The target is the flagellar assembly factor FliW from Microbacterium.

Target sequence: MSAVLTFIAPPPGLAPHVDFALAPVDGSDGLFSLRAVDDAELRLFLVDPRTVLSDYAPTLSDEQADGLALGSPDDALVLVVAHPSSEGVSVNLLAPVIVNQTTGAAAQVILEDQDYPLRAPLG

Starting binder sequence: MSEETKIKEKIEKILLERLKELERLAKKTKDKKIKKEIKEKQIALNNLESVLFAGKEEFEELKRIMFGQ

Backbone model:
């Protein structure tokens, strides 16, 4: 399913962009593209960590959850940025993209005090 | 190896070295606000590199790794 997400602040490094189209990649369960609505060249790949990891369970602060108007954990979709490289693919577990599934509000949140790596290899 | 591939590998190496430097600085700093600022720079560099490497070849490799295709 494709959706337009509105980030409550531009993801780090991607200012001034806050509106992104999230689209599933055909034939690939748990893989998505995230593309700035006003710049087609600005594209990231996001992964549903539940399809590739068994124990990723990030905790949002109350402030982070309130900023997205999350009423319960079930309101949130958690995705992680994929980083393809010459060495393979890794995912950013330190700063997941959190989406309020009801409103489409999103944020890339920086997890604190949880020891998740910026680049976790997938293979 | 194409010239484009060689350039991307050089950029990746430079960004990796910068990320390692930021990690060392974060470990040396006791101030939580400064640590957070360093992490934000790390995330920004990672996002920008991910955008740079979101080409067709990198996309197909991602699909292969995740789905065995």
């Amino acid at each position: 399913m494709s959706a337009v997400l509105t980030f409550i602040a531009p993801p780090p490094g991607l200012a001034p962009h806050v509106d992104f189209a999230l689209a599933p990649v055909d034939g690939s369960d748990g893989l998505f593209s995230l593309r700035a609505v006003d710049d087609a060249e600005l594209r990231l790949f996001l992964v549903d960590p539940r399809t590739v990891l068994s124990d990723y369970a990030p905790t949002l602060s109350d402030e982070q959850a309130d900023g997205l108007a999350l009423g319960s954990p079930d309101d949130a979709l958690v995705l992680v940025v994929a980083h393809p490289s010459s060495e393979g693919v890794s995912v950013n577990l330190l700063a997941p993209v959190i989406v309020n599934q009801t409103t489409g509000a999103a944020a890339q949140v920086i997890l604190e005090d949880q020891d998740y790596p910026l680049r976790a290899p997938l293979g | 190896m194409s010239e484009e591939t060689k350039i991307k590998e050089k950029i990746e190496k430079i960004l990796l070295e910068r990320l390692k430097e930021l990690e060392r600085l974060a470990k040396k700093t006791k101030d939580k606000k400064i640590k957070k600022e360093i992490k934000e720079k790390q995330i920004a560099l990672n996002n920008l590199e991910s955008v740079l490497f979101a080409g067709k070849e990198e996309f197909e490799e991602l699909k292969r790794i995740m789905f065995g295709q």

All structures and outcomes here are computed rather than measured, and real binding may differ.

## Candidate 1: K39->Y

Let's talk about K39->Y. It leaves predicted binding about the same, so the starting design remains the running best. The tyrosine in binder helix 2 keeps the lysine's contact with target I110 and reaches E112. However, binder E40 and I43 come off I110, and binder N46 loses its hydrogen bond to target R119, perhaps cancelling any benefit.

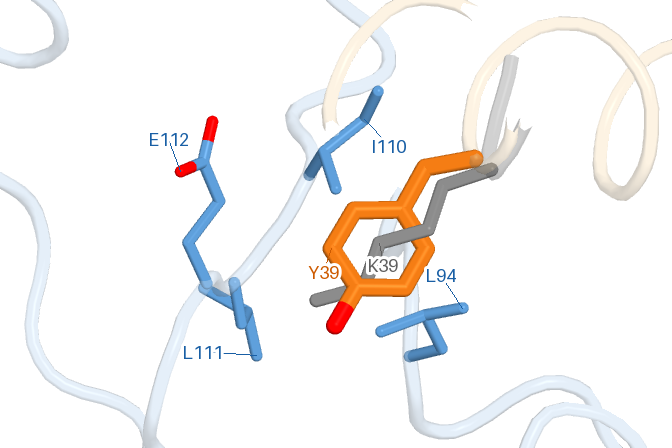
K39->Y, with the old side chain gray, the new one orange, and target residues including I110 and E112 blue. Here and below, any dashes link polar atoms that lie close in one sampled model; the text goes by what most predictions agree on, which may be fewer bonds.

## Candidate 2: M66->Q

The way I see it, M66->Q is a non-event for predicted binding, and it is not kept. In helix 3, methionine lies against target L31 and V47, whereas glutamine hydrogen-bonds to target T51. Trading hydrophobic packing for a polar contact seems to come out even.

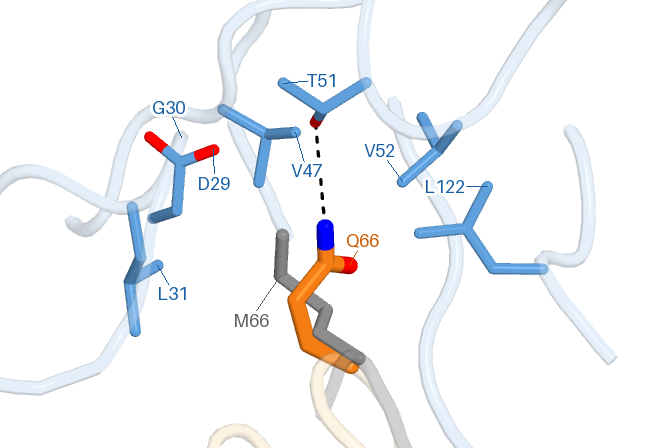
M66->Q beside target L31, V47 and T51.

## Candidate 3: A54->M

Introduced into this binder, A54->M is a predicted improvement for binding and gives a new running best. This loop residue, between helices 2 and 3, keeps its backbone hydrogen bond to target R43 and its contact with F45. The longer side chain also reaches target A82, H83 and P84, probably filling space that alanine leaves empty.

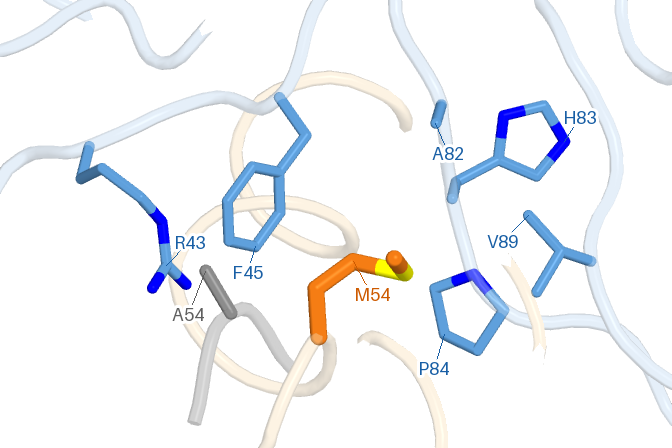
A54->M among target R43, F45, A82, H83 and P84.

## Candidate 4: K63->I

With K63->I, the modelled association with the target seems to deteriorate, so lysine stays. This helix 3 position gives up a salt bridge to target D26 for contact with target L31. The charge pair is apparently worth more than that extra packing.

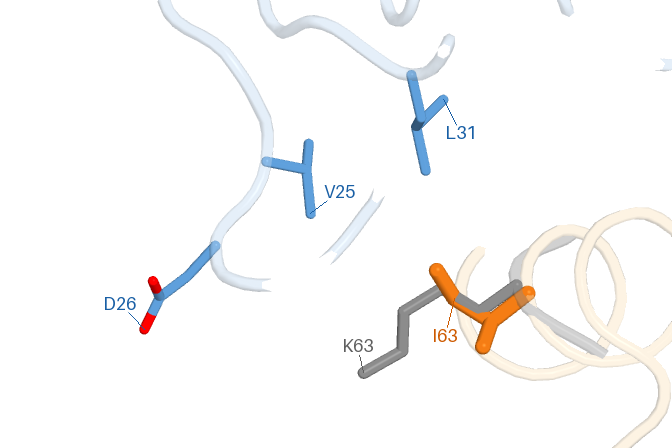
K63->I near target V25, D26 and L31.

## Candidate 5: Q42->L/N46->Q/E49->M

Under the Q42->L/N46->Q/E49->M variant, interaction with the target is expected to be essentially unaffected, and the set is dropped. Along binder helix 2, L42 settles onto target L118, which glutamine only grazes, and Q46 adds hydrogen bonds to target N92 and the L118 backbone. Binder M49 retains target P84 but forfeits the salt bridge to R119, which binder E23 picks up. Gains and losses may balance.

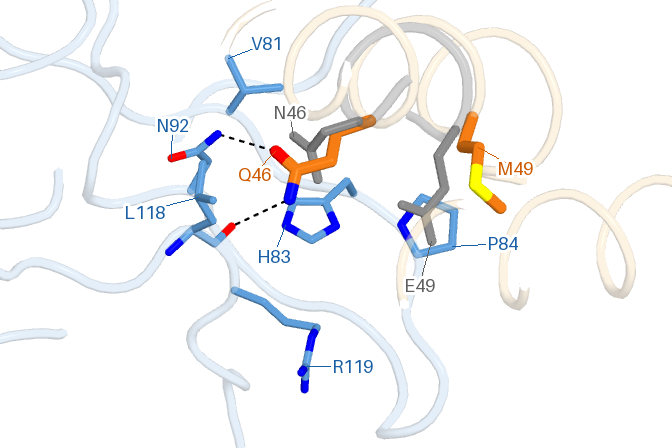
N46->Q/E49->M with target H83, P84, N92, L118 and R119.

## Candidate 6: N47->L/F53->I/F59->N

Let's talk about N47->L/F53->I/F59->N. It hurts predicted binding badly and is discarded. The binder can no longer be placed reliably, so only the old contacts are informative. Binder N47 hydrogen-bonds to target Q108 and the P12 backbone, which a leucine side chain cannot do. Binder F59 covers target V25 and F45, while binder F53 merely brushes P84. I suspect positions 47 and 59, but neither is isolated.

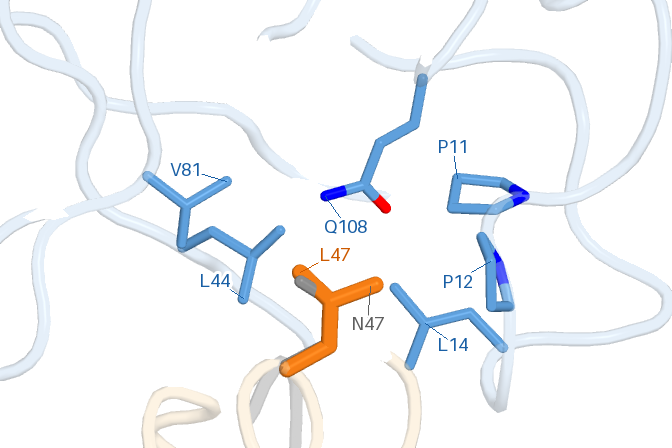
N47->L with target P12, L14, L44 and Q108.

## Candidate 7: S50->H

The way I see it, S50->H is a large loss for predicted binding, so serine stays in helix 2. Serine hydrogen-bonds to the backbone of target A82 and touches H83. Histidine keeps these and adds target L44, F45 and V81, but binder E49 and M54 lose packing along target residues 82 to 84. The ring may crowd a site suited to something small.

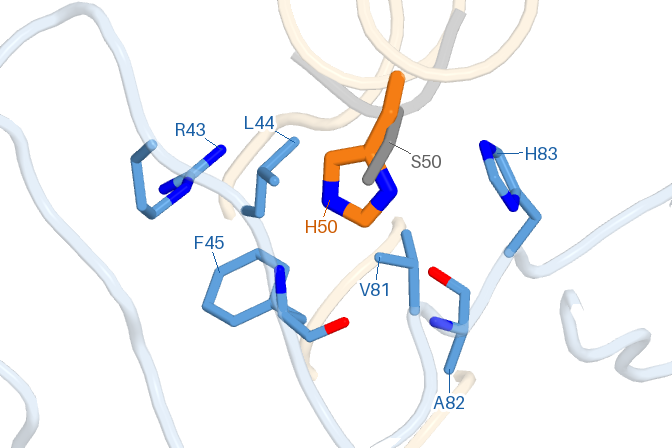
S50->H among target L44, F45, V81, A82 and H83.

## Candidate 8: L19->Y/I43->T/L45->I

Introduced together, L19->Y/I43->T/L45->I is an improvement for computed binding, and all three join M54 in the running best. Y19 in binder helix 1 rests against target R119, which leucine hardly reaches. Binder T43 keeps contact with target P12 and A95, leaves I110 and gains a hydrogen bond to N92. Binder I45 only skims R119. The new ring and the threonine hydroxyl are plausible contributors, though the credit cannot be divided.

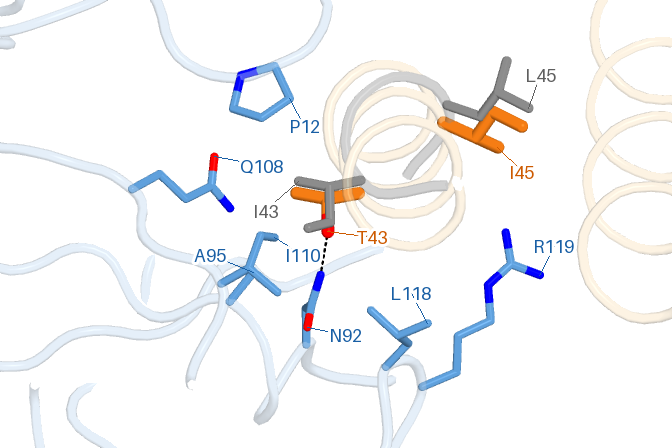
I43->T/L45->I with target P12, N92, A95 and R119.

## Candidate 9: Y19->R/F53->Y/M54->E

With Y19->R/F53->Y/M54->E, the predicted association seems to deteriorate, and the running best stands. Binder R19 brings positive charge next to target R119. Binder E54 abandons methionine's packing around target F45 and P84, although binder Y53 takes over part of it, along with the backbone bond to target R43. Both repulsion and poorer hydrophobic filling could contribute.

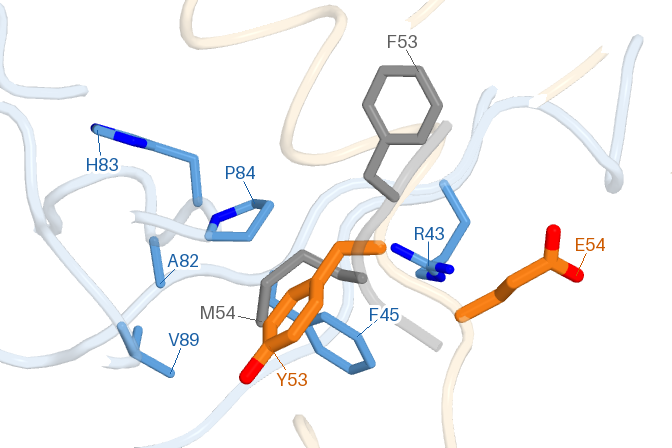
F53->Y/M54->E with target R43, F45, P84 and V89.

## Candidate 10: A44->L

Under the A44->L variant, interaction is predicted to be disfavoured, so alanine stays. Leucine extends from target P12 to G13, but binder T43 and N46 lose their hydrogen bonds to target N92 and the L118 backbone, and binder Y19 leaves R119. The added bulk probably nudges helix 2 out of position.

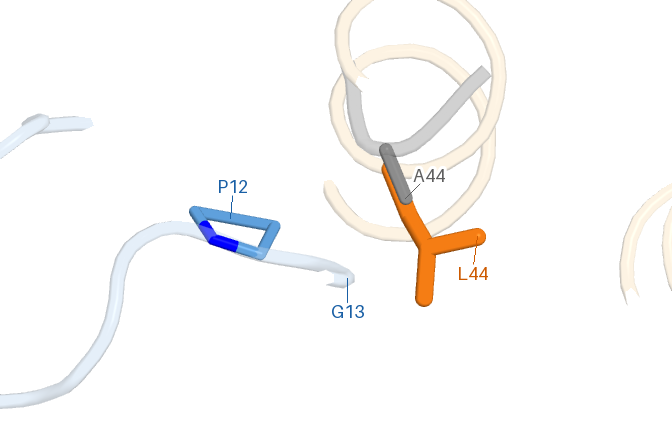
A44->L against target P12 and G13.

## Candidate 11: K39->Y

Let's talk about K39->Y again. This time it helps predicted binding and is carried forward. Lysine here touches target L94 and I110, and the ring extends that hydrophobic contact to L118. Binder K36 also gains packing against I110 and a salt bridge to target E112. The same substitution is neutral in the starting design, so its value seems to depend on the intervening changes, perhaps binder T43 one turn away.

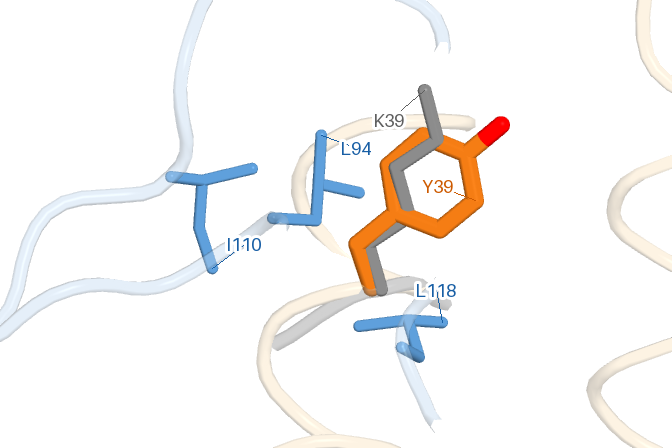
K39->Y with target L94, I110 and L118.

## Candidate 12: L16->E

The way I see it, L16->E is a non-event for modelled binding, and leucine stays. This helix 1 position goes from having no consistent partner to a salt bridge with target R119. In possible compensation, binder N46 loses its bond to that arginine and binder K20 brings a like charge close.

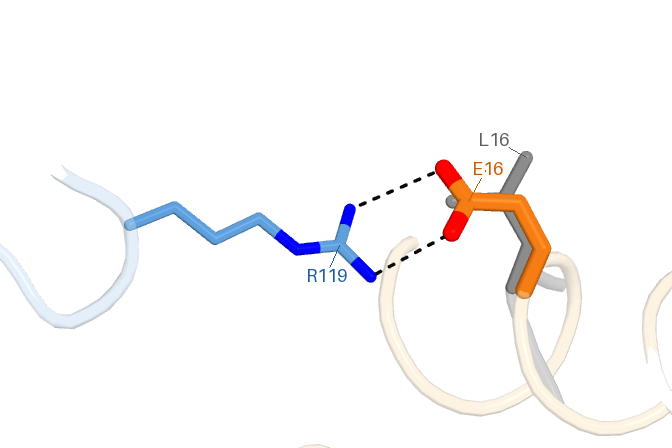
L16->E beside target R119.

## Candidate 13: F53->L/F59->Y/M66->L

Introduced into this binder, F53->L/F59->Y/M66->L is neutral for predicted binding and is not retained. Binder L53 still meets target P84, and binder Y59 still covers target V25 and F45, adding a hydrogen bond to D26. Binder L66 holds target L31, V47 and V52, though not G30. These conservative swaps seem to preserve the packing that matters.

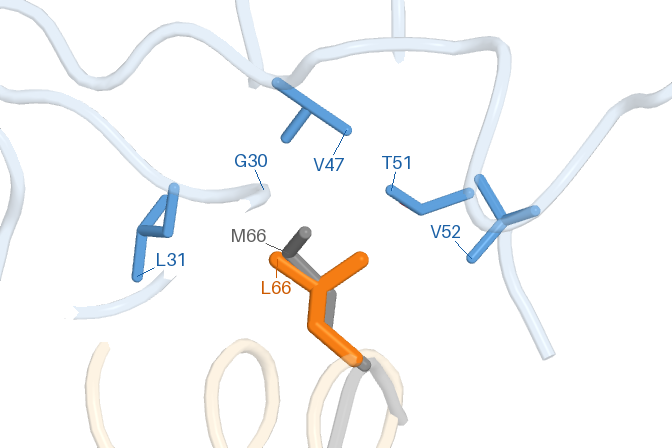
M66->L with target G30, L31, V47 and V52.

## Candidate 14: E49->K

With E49->K, the computed association seems to hold, and the running best is unchanged. Reversing this helix 2 charge removes the salt bridge to target R119, but lysine lies along target H83 and P84 and hydrogen-bonds to the P84 backbone. As in candidate 5, the glutamate looks replaceable.

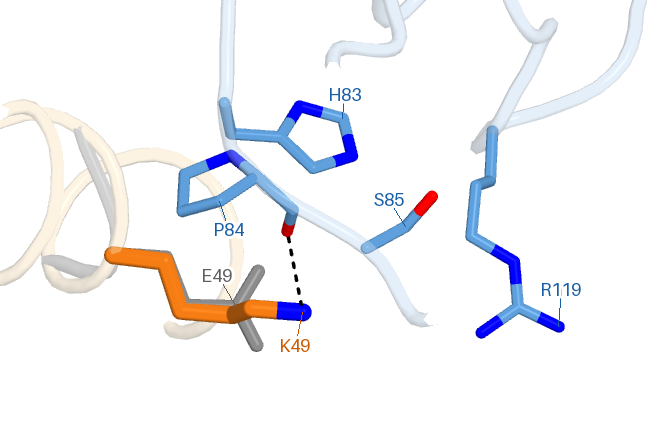
E49->K near target H83, P84 and R119.

## Candidate 15: F67->N

Under the F67->N variant, interaction is predicted to be favoured, making this the running best. At the end of helix 3, phenylalanine leans on target S28 and L31, whereas asparagine hydrogen-bonds to the backbone of target G27. A small polar group may suit this polar, glycine-rich loop better, even though binder K63 loses its salt bridge to target D26.

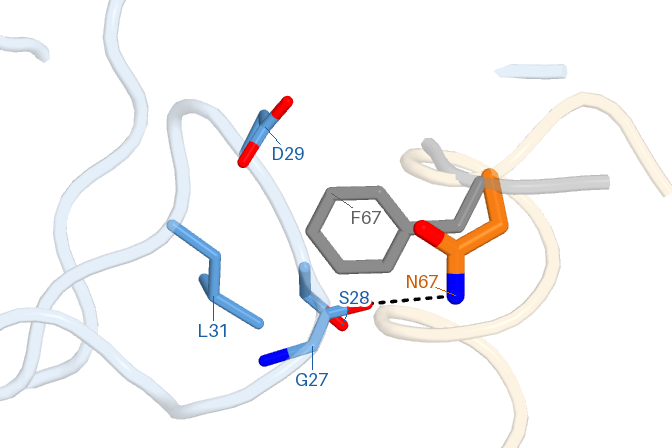
F67->N beside target G27, S28, D29 and L31.

## Candidate 16: E12->R

Let's talk about E12->R. It makes no appreciable difference to predicted binding and is left out. The helix 1 glutamate has no persistent contact, while arginine reaches target P84. That touch is probably too peripheral to matter.

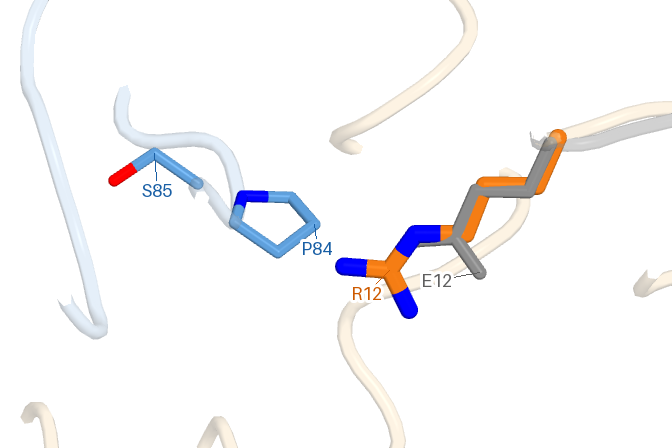
E12->R near target P84 and S85.

## Candidate 17: L62->W

The way I see it, L62->W is a loss for predicted binding, so leucine stays. From helix 3, leucine nestles against target L31, F45 and V89. Tryptophan keeps V89 but exchanges the others for target L122, displacing the contact binder I65 makes there. The indole appears too large for leucine's place.

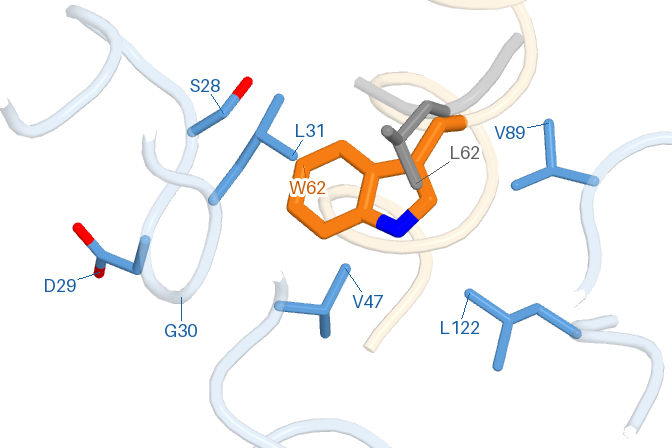
L62->W with target L31, V89 and L122.

## Candidate 18: L48->I

Introduced into this binder, L48->I is a neutral change for modelled binding and is not adopted. Either helix 2 side chain makes only glancing contact around target G13, which may explain the indifference, although binder S50 and V51 come off target L44.

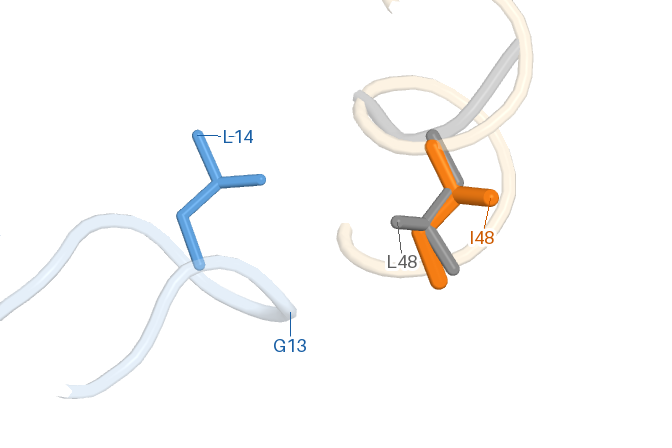
L48->I near target G13 and L14.

## Candidate 19: N47->R/L62->M/M66->S

With N47->R/L62->M/M66->S, the predicted association seems to deteriorate sharply, and the set is rejected. Binder R47 preserves the hydrogen bonds to target P12 and Q108, and binder M62 retains leucine's partners. Binder S66 bonds to target S28 but uncovers V47 and V52. Binder K36, T43 and A44 also lose contacts, so arginine's bulk may disturb helix 2. The lost packing at position 66 could contribute, though glutamine is tolerated there, and no single substitution can be blamed.

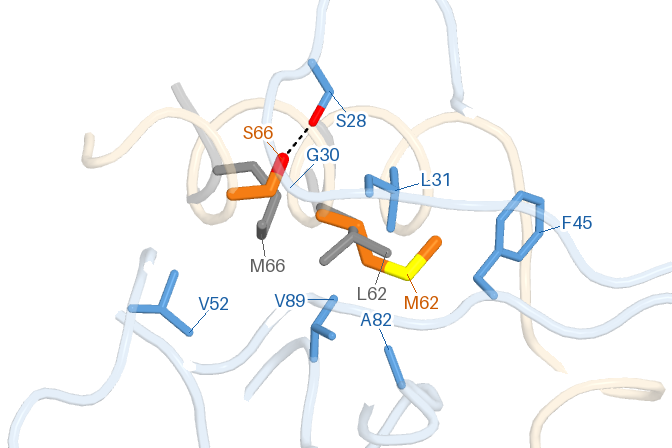
L62->M/M66->S with target S28, L31, F45, V52 and V89.

## What the predictions favour

The overall best is candidate 15, which carries L19->Y/K39->Y/I43->T/L45->I/A54->M/F67->N and is predicted to bind far better than the start.

Final binder sequence: MSEETKIKEKIEKILLERYKELERLAKKTKDKKIKKEIYEKQTAINNLESVLFMGKEEFEELKRIMNGQ

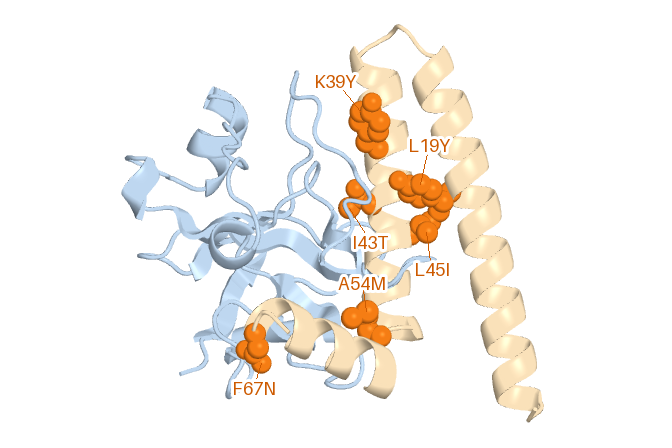
The final complex, with the target pale blue, the binder pale orange and side chains that differ from the start as orange spheres.

The predictions favour well-fitted hydrophobic side chains over target L31, F45 and V89, supplied by binder M54, F59 and L62. Along binder helix 2, they favour an aromatic at 39 against target L94, I110 and L118, at least with the earlier substitutions in place. Compact hydrogen-bonding residues at 43, 47 and 50 carry the polar part of the interface, and a small amide at 67 suits the target loop around G27. Binder positions 12, 16, 48 and 49 tolerate the changes tried, and 66 accepts glutamine or leucine.

The predictions argue against extra bulk at binder positions 44, 50 and 62, even when it adds contacts, and against isoleucine at 63. Less certainly, because these come in combinations, they disfavour replacing N47, removing the ring at 59, placing an acid at 54, or setting an arginine at 19 beside target R119.